# Substitutions in a minibinder against a Chamaesiphon PIN-domain protein

The target was a putative nucleic acid-binding protein from Chamaesiphon that contains a PIN domain. The site was a largely helical surface where hydrophobic side chains lay among polar and charged ones.

Target sequence: MSIWILDTDHLSLLHRENSQLIERLSLHQQDRVVITIVTAEEQLRGRLSVISKASDPKSKTSLSLAYQNLRLTIESLQEFEQIDFDLEAESIYHQLRQQKIRIGTQDLRIASIALANQATLLTRNYRDFSQVPNLIIDDWTRADR

Starting 68-residue binder: MTAKFLILLFKMAANDMAEEKGLDELSPEVQALYEEFKRKAEKIKDIRKVAKLYKEFEKRLKEIMKRE

Every structure and binding outcome described here was computed, and none was measured.

The binder's first helix ran from target Glu79 and Phe80, past Leu72 and Asn69, to Thr61. Its third helix lay near target Ile22 and Ser26. Each mutant was made from, and compared with, the best design so far, called the working design. Below, residues belong to the binder unless assigned to the target.

## Lys4Arg and Asp24Lys

Together, Lys4Arg and Asp24Lys were predicted to be neutral. In the first helix, arginine kept lysine's salt bridge to target Glu79 and also reached Glu75. Loop residue 24 went from grazing the target to resting on its Ser62, with a backbone hydrogen bond. The added contacts brought no clear advantage, and neither substitution was kept.

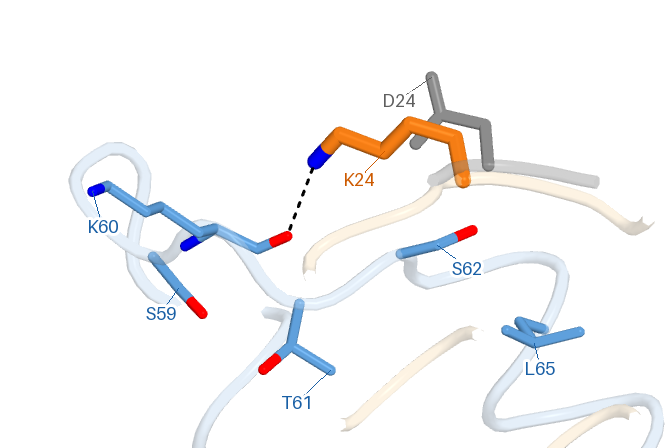
Asp24Lys near target Thr61, Ser62 and Leu65, with the old side chain gray, the new one orange and target residues blue. The close-ups each come from a single predicted structure, whose polar contacts are dashed; the description keeps to bonds found in a majority of the models.

## Leu9Met and Glu58Leu

The mutant carrying Leu9Met and Glu58Leu was predicted to be deleterious and was dropped. Leu9, in the first helix, had touched target Leu14 and His15, whereas methionine reached only His15. Third-helix residue 58 remained peripheral, and Met1 lost target Leu25 and Ser26. Poorer hydrophobic packing may have been responsible, though the substitutions were not separated.

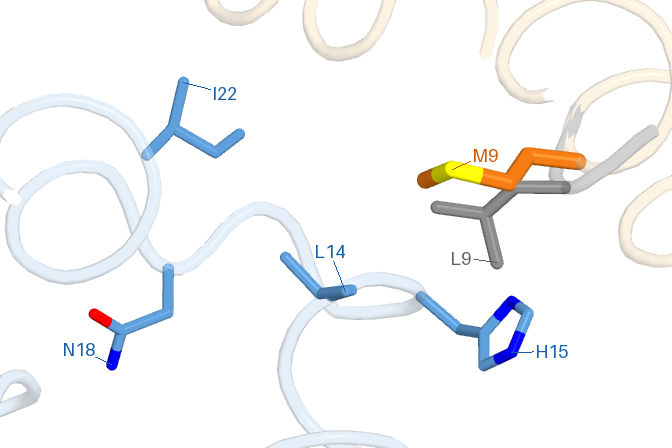
Leu9Met beside target Leu14, His15 and Ile22.

## Lys62Gln

Lys62Gln was neutral in the prediction and was not retained. This third-helix lysine had no stable contact with the target, and glutamine only brushed target Glu17, so the position probably contributed little.

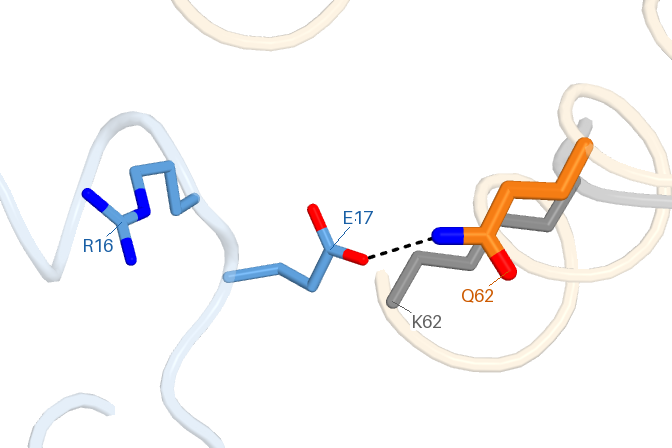
Lys62Gln near target Arg16 and Glu17.

## Lys4Leu and Leu8Met

Combining Lys4Leu with Leu8Met was predicted to be deleterious. Uncharged Leu4 could not keep the salt bridge to target Glu79. One helical turn along, Met8 preserved leucine's contacts with target Glu75 and Ser76 and added Leu72 and Glu79. The lost charge pair was a plausible cause, although Lys55 gained one with target Glu23. Both substitutions were discarded.

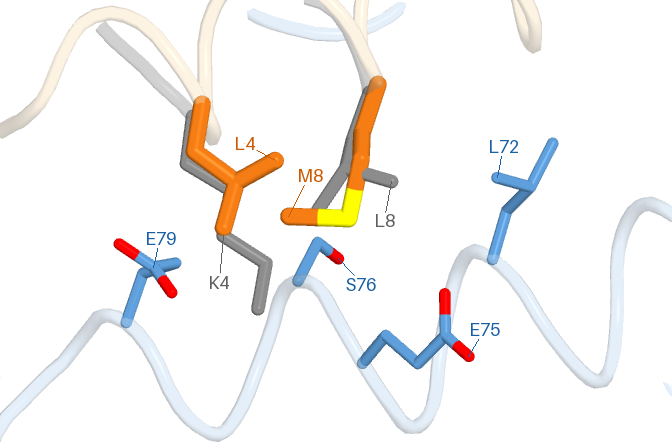
Lys4Leu and Leu8Met facing target Leu72, Glu75, Ser76 and Glu79.

## Glu58Lys

Glu58Lys was predicted to be beneficial, and this mutant became the working design. The third-helix glutamate had only skimmed target Ser19, and lysine made no persistent contact, so direct interactions did not explain the gain. The charge reversal might have suited nearby acidic groups such as target Glu17.

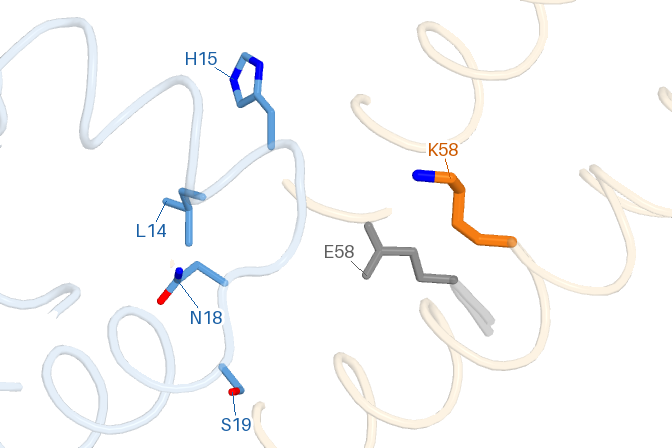
Glu58Lys near target His15, Asn18 and Ser19.

## Arg48Lys and Tyr54Phe

The third-helix pair Arg48Lys and Tyr54Phe had a neutral predicted effect and was left behind. Lys48 lost arginine's salt bridge to target Glu23 but stayed against Ser26 and reached Leu27. Phe54 kept tyrosine's contact with target Glu17 and added Ile22. Neither that salt bridge nor the tyrosine hydroxyl appeared essential.

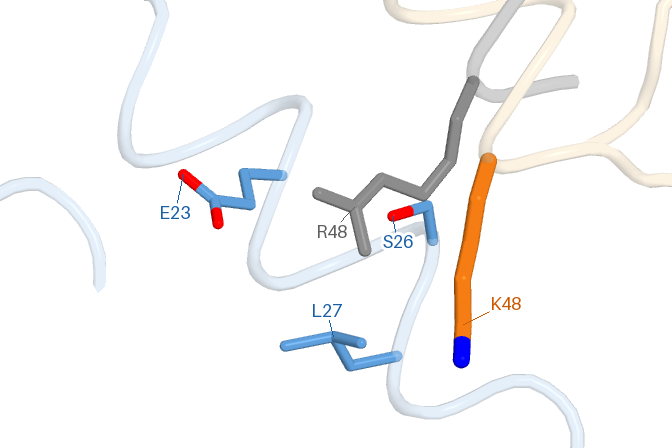
Arg48Lys beside target Glu23, Ser26 and Leu27.

## Glu25Pro

For Glu25Pro the prediction was neutral. The loop proline settled against target Leu65, which glutamate had scarcely reached. Elsewhere, Leu6 replaced Phe5 against target Leu14, Ala13 engaged target His15, and Thr2 lost its hydrogen bond to target Glu79. Gains and losses apparently balanced, and Glu25 stayed.

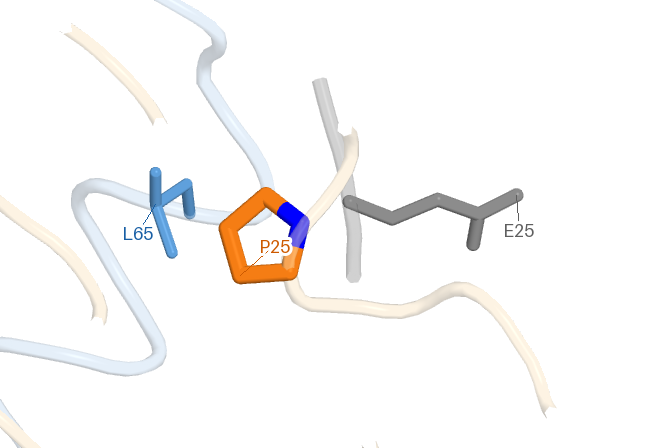
Glu25Pro beside target Leu65, with the old binder laid onto the new pose.

## Glu19Lys

Glu19Lys was predicted to be neutral and was not adopted. Late in the first helix, lysine kept glutamate's contact with target Thr61 and added Leu65, but brought a positive charge close to target Arg47. Repulsion may have cancelled the extra packing.

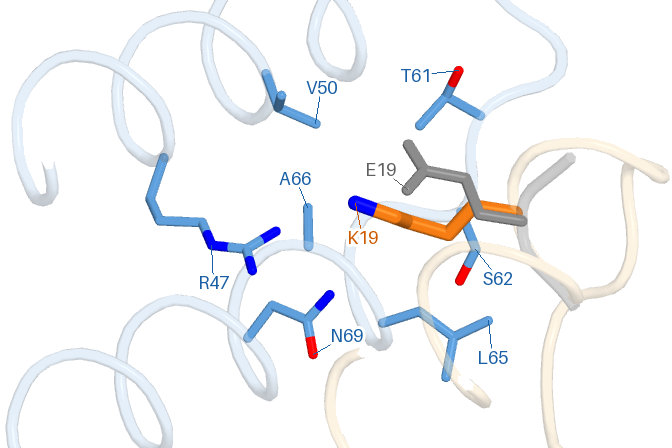
Glu19Lys among target Arg47, Thr61, Ser62 and Leu65.

## Phe5Trp and Asp16Pro

Phe5Trp with Asp16Pro was predicted to be strongly deleterious and was rejected. No reliable bound arrangement emerged. Phe5 had nestled among target Leu14, Ser76, Glu79 and Phe80, while Asp16 had formed a salt bridge with target Arg47 and a hydrogen bond with Asn69. Tryptophan may have been too bulky, and proline would remove those polar interactions and could distort the first helix. Either might have sufficed.

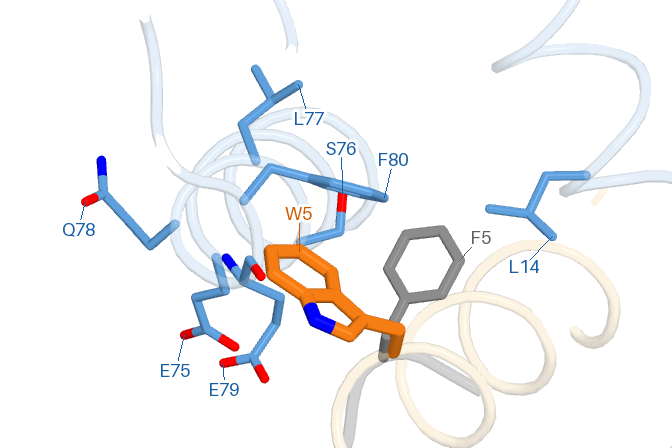
Phe5Trp near target Leu14, Ser76, Glu79 and Phe80, with the mutant laid onto the earlier design's pose.

## Met12Ile and Glu19Asp

A beneficial effect was predicted for Met12Ile with Glu19Asp, and both entered the working design. Midway along the first helix, Met12 had lain on target Leu72 and Thr73, whereas isoleucine contacted Asn69 and Leu72. Asp19 stayed against target Thr61 and added a hydrogen bond to the Ser62 backbone. Shorter, less flexible side chains may have fitted this stretch better, but the credit could not be divided.

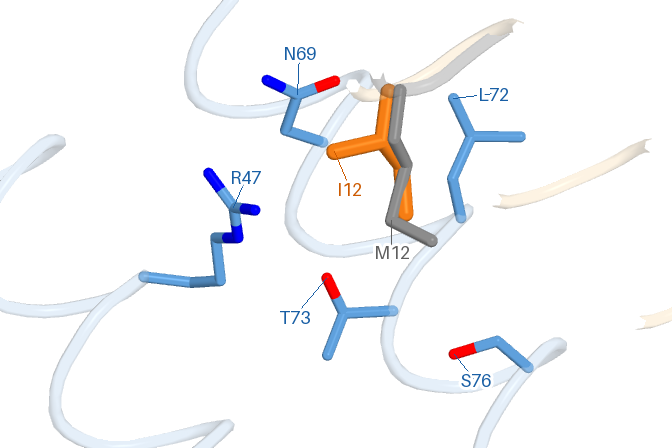
Met12Ile facing target Asn69, Leu72 and Thr73.

## Phe5Leu and Tyr54Phe

Phe5Leu plus Tyr54Phe came out neutral in the prediction, and the working design stood. Leucine lost target Leu14 but still met Ser76, Glu79 and Phe80. Phe54 lay against target Glu17 as tyrosine had. Position 5 evidently tolerated a smaller hydrophobic side chain without an aromatic ring.

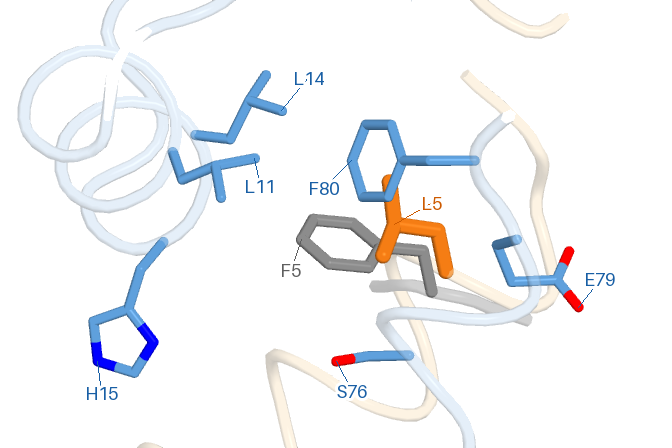
Phe5Leu among target Leu14, Ser76, Glu79 and Phe80.

## Met1Leu and Tyr54His

Met1Leu and Tyr54His were jointly predicted to be neutral and were not carried forward. The N-terminal residue kept target Leu14 and exchanged Ile22 for Leu25, one hydrophobic partner for another. His54 added a hydrogen bond to target Glu17, while Lys55 lost contact with that glutamate, suggesting an even trade.

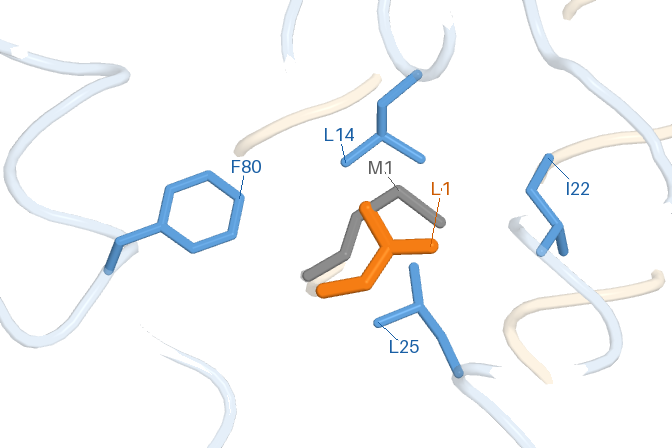
Met1Leu near target Leu14, Ile22 and Leu25.

## Lys4Arg

On its own, Lys4Arg was predicted to be neutral, so Lys4 remained. Arginine again paired with target Glu75 as well as Glu79, and Lys58 took over from Lys55 against target Glu17. Either basic side chain seemed adequate beside this acidic patch.

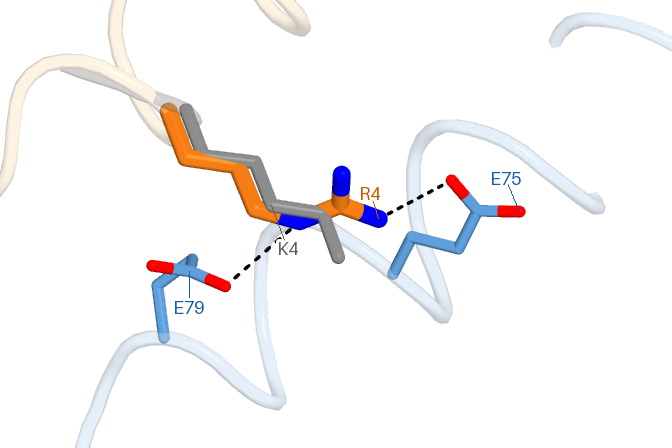
Lys4Arg facing target Glu75 and Glu79.

## Phe5Gln and Lys55Ile

The prediction for Phe5Gln with Lys55Ile was strongly deleterious, and both were discarded. Gln5 hydrogen-bonded to the backbone of target Glu79 and still touched Phe80, but lost Leu14 and Ser76. In the third helix, residue 55 moved from target Glu17 to Ser19 and Ile22, while Ala51 and Tyr54 lost contacts. Since leucine had been tolerated at position 5, glutamine's polarity was a likely problem, though Lys55Ile may have contributed.

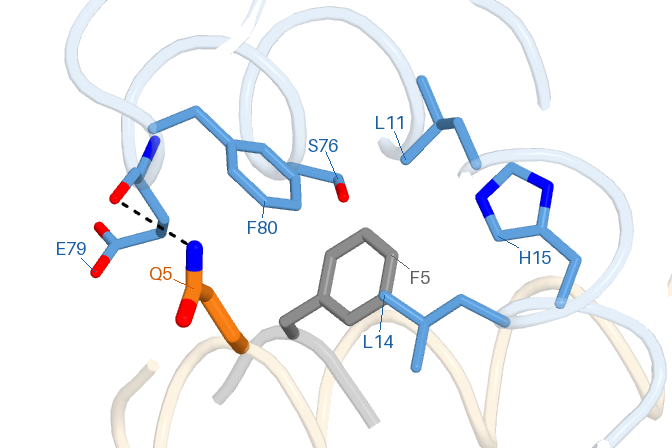
Phe5Gln among target Leu14, Ser76, Glu79 and Phe80.

## Lys11Arg and Asn15Asp

Lys11Arg together with Asn15Asp was predicted to be severely deleterious and was abandoned. The binder could not be placed with confidence. In the first helix, Lys11 had rested on target Leu72, and Asn15 had touched target Leu65 while hydrogen-bonding to Gln68 and Asn69. Aspartate lacks the amide's hydrogen-bond donor and would put a charge there, a plausible but unisolated cause.

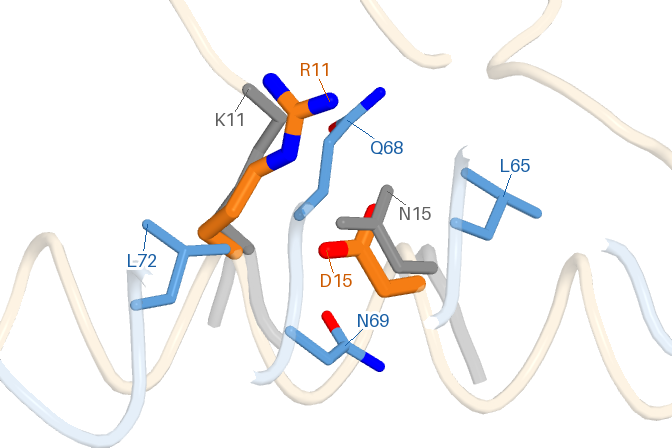
Lys11Arg and Asn15Asp near target Leu65, Gln68, Asn69 and Leu72, with the mutant laid onto the earlier design's pose.

## Ile12Trp

Ile12Trp was predicted to be strongly deleterious and was rejected. Isoleucine had fitted against target Asn69 and Leu72, but tryptophan yielded no dependable complex. As methionine had also been accommodated, the large, rigid indole probably exceeded the available space.

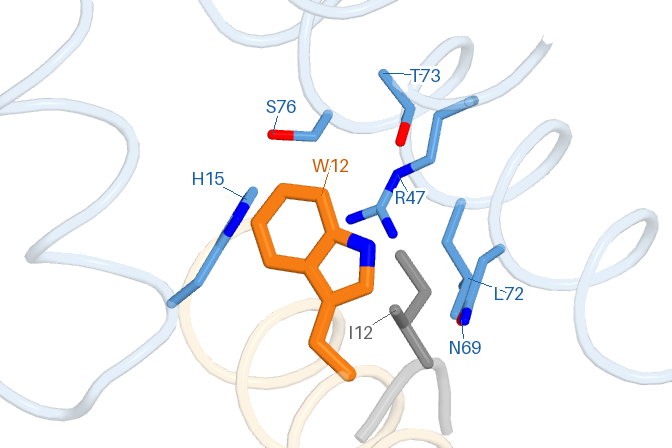
Ile12Trp near target Arg47, Asn69, Leu72 and Thr73.

## Lys11Ile and Arg48Leu

Lys11Ile with Arg48Leu was deleterious in the prediction and was set aside. Residue 11 still touched target Leu72, and residue 48 still touched target Ser26, so the contacts offered no explanation. Both substitutions removed positive charge, which may have mattered near the target's glutamates.

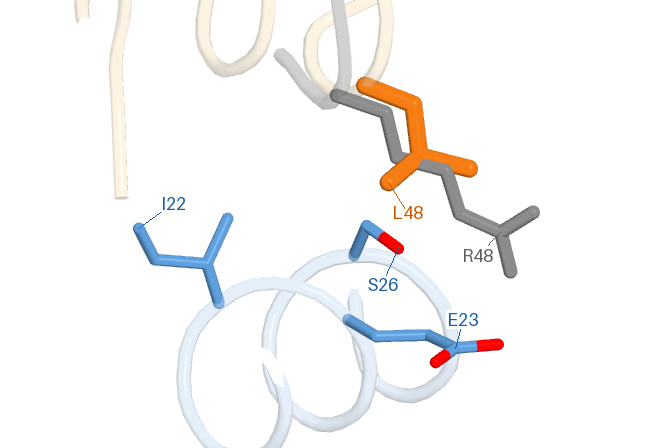
Arg48Leu beside target Ile22, Glu23 and Ser26.

## Thr2Ile and Lys4Arg

Thr2Ile with Lys4Arg was predicted to be beneficial, and both were kept. At the start of the first helix, residue 2 exchanged a hydrogen bond to target Glu79 for hydrophobic contact with Phe80. Arg4 preserved the salt bridge to target Glu79. Met1 gained target Glu79 and Phe80, and Ile47 gained target Ile22. Because Lys4Arg alone had been neutral in the same background, the gain probably came from Thr2Ile, by itself or with arginine's help.

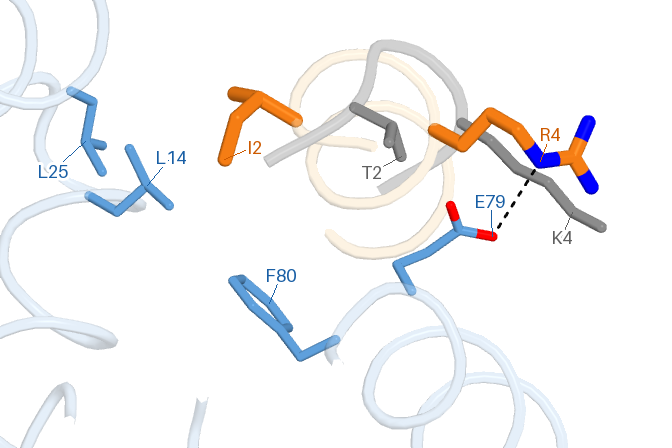
Thr2Ile and Lys4Arg near target Leu14, Glu79 and Phe80.

## The resulting design

The best design carried Thr2Ile, Lys4Arg, Met12Ile, Glu19Asp and Glu58Lys. It was predicted to be far better than the starting binder, with a confidently modelled interface.

Final sequence: MIARFLILLFKIAANDMADEKGLDELSPEVQALYEEFKRKAEKIKDIRKVAKLYKEFKKRLKEIMKRE

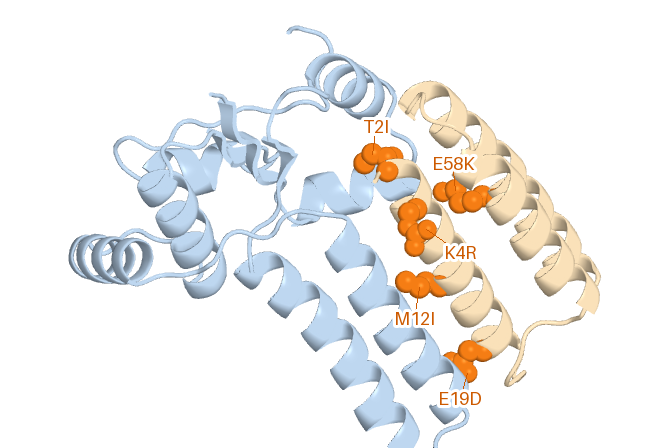
The whole final complex, with the target pale blue, the binder pale orange and side chains that differ from the start as orange spheres.

## What the predictions favored

The first helix carried most of the interface. Near target Phe80, the predictions favored hydrophobic side chains: isoleucine at position 2 and phenylalanine or leucine at 5. Lysine or arginine at 4 suited target Glu79. Leu8 and Leu9 lined the contact, and position 12 called for a moderately sized hydrophobic residue against target Leu72.

Farther along, the favored chemistry was polar: Asn15 for target Gln68 and Asn69, Asp16 for target Arg47 and Asn69, and Asp19 for the target Ser62 backbone. In the third helix, Ile47 and Ala51 covered target Ile22, and position 54 accepted several aromatic rings. Basic residues suited positions 48 and 58, which paired with target Glu23 and Glu17 in the final model.

The clearest thing to avoid was tryptophan at 12. Evidence from paired substitutions also cautioned against glutamine or tryptophan at 5, methionine at 9, aspartate at 15, proline at 16, and replacing the basic residues at 4, 11, 48 or 55 with hydrophobic ones.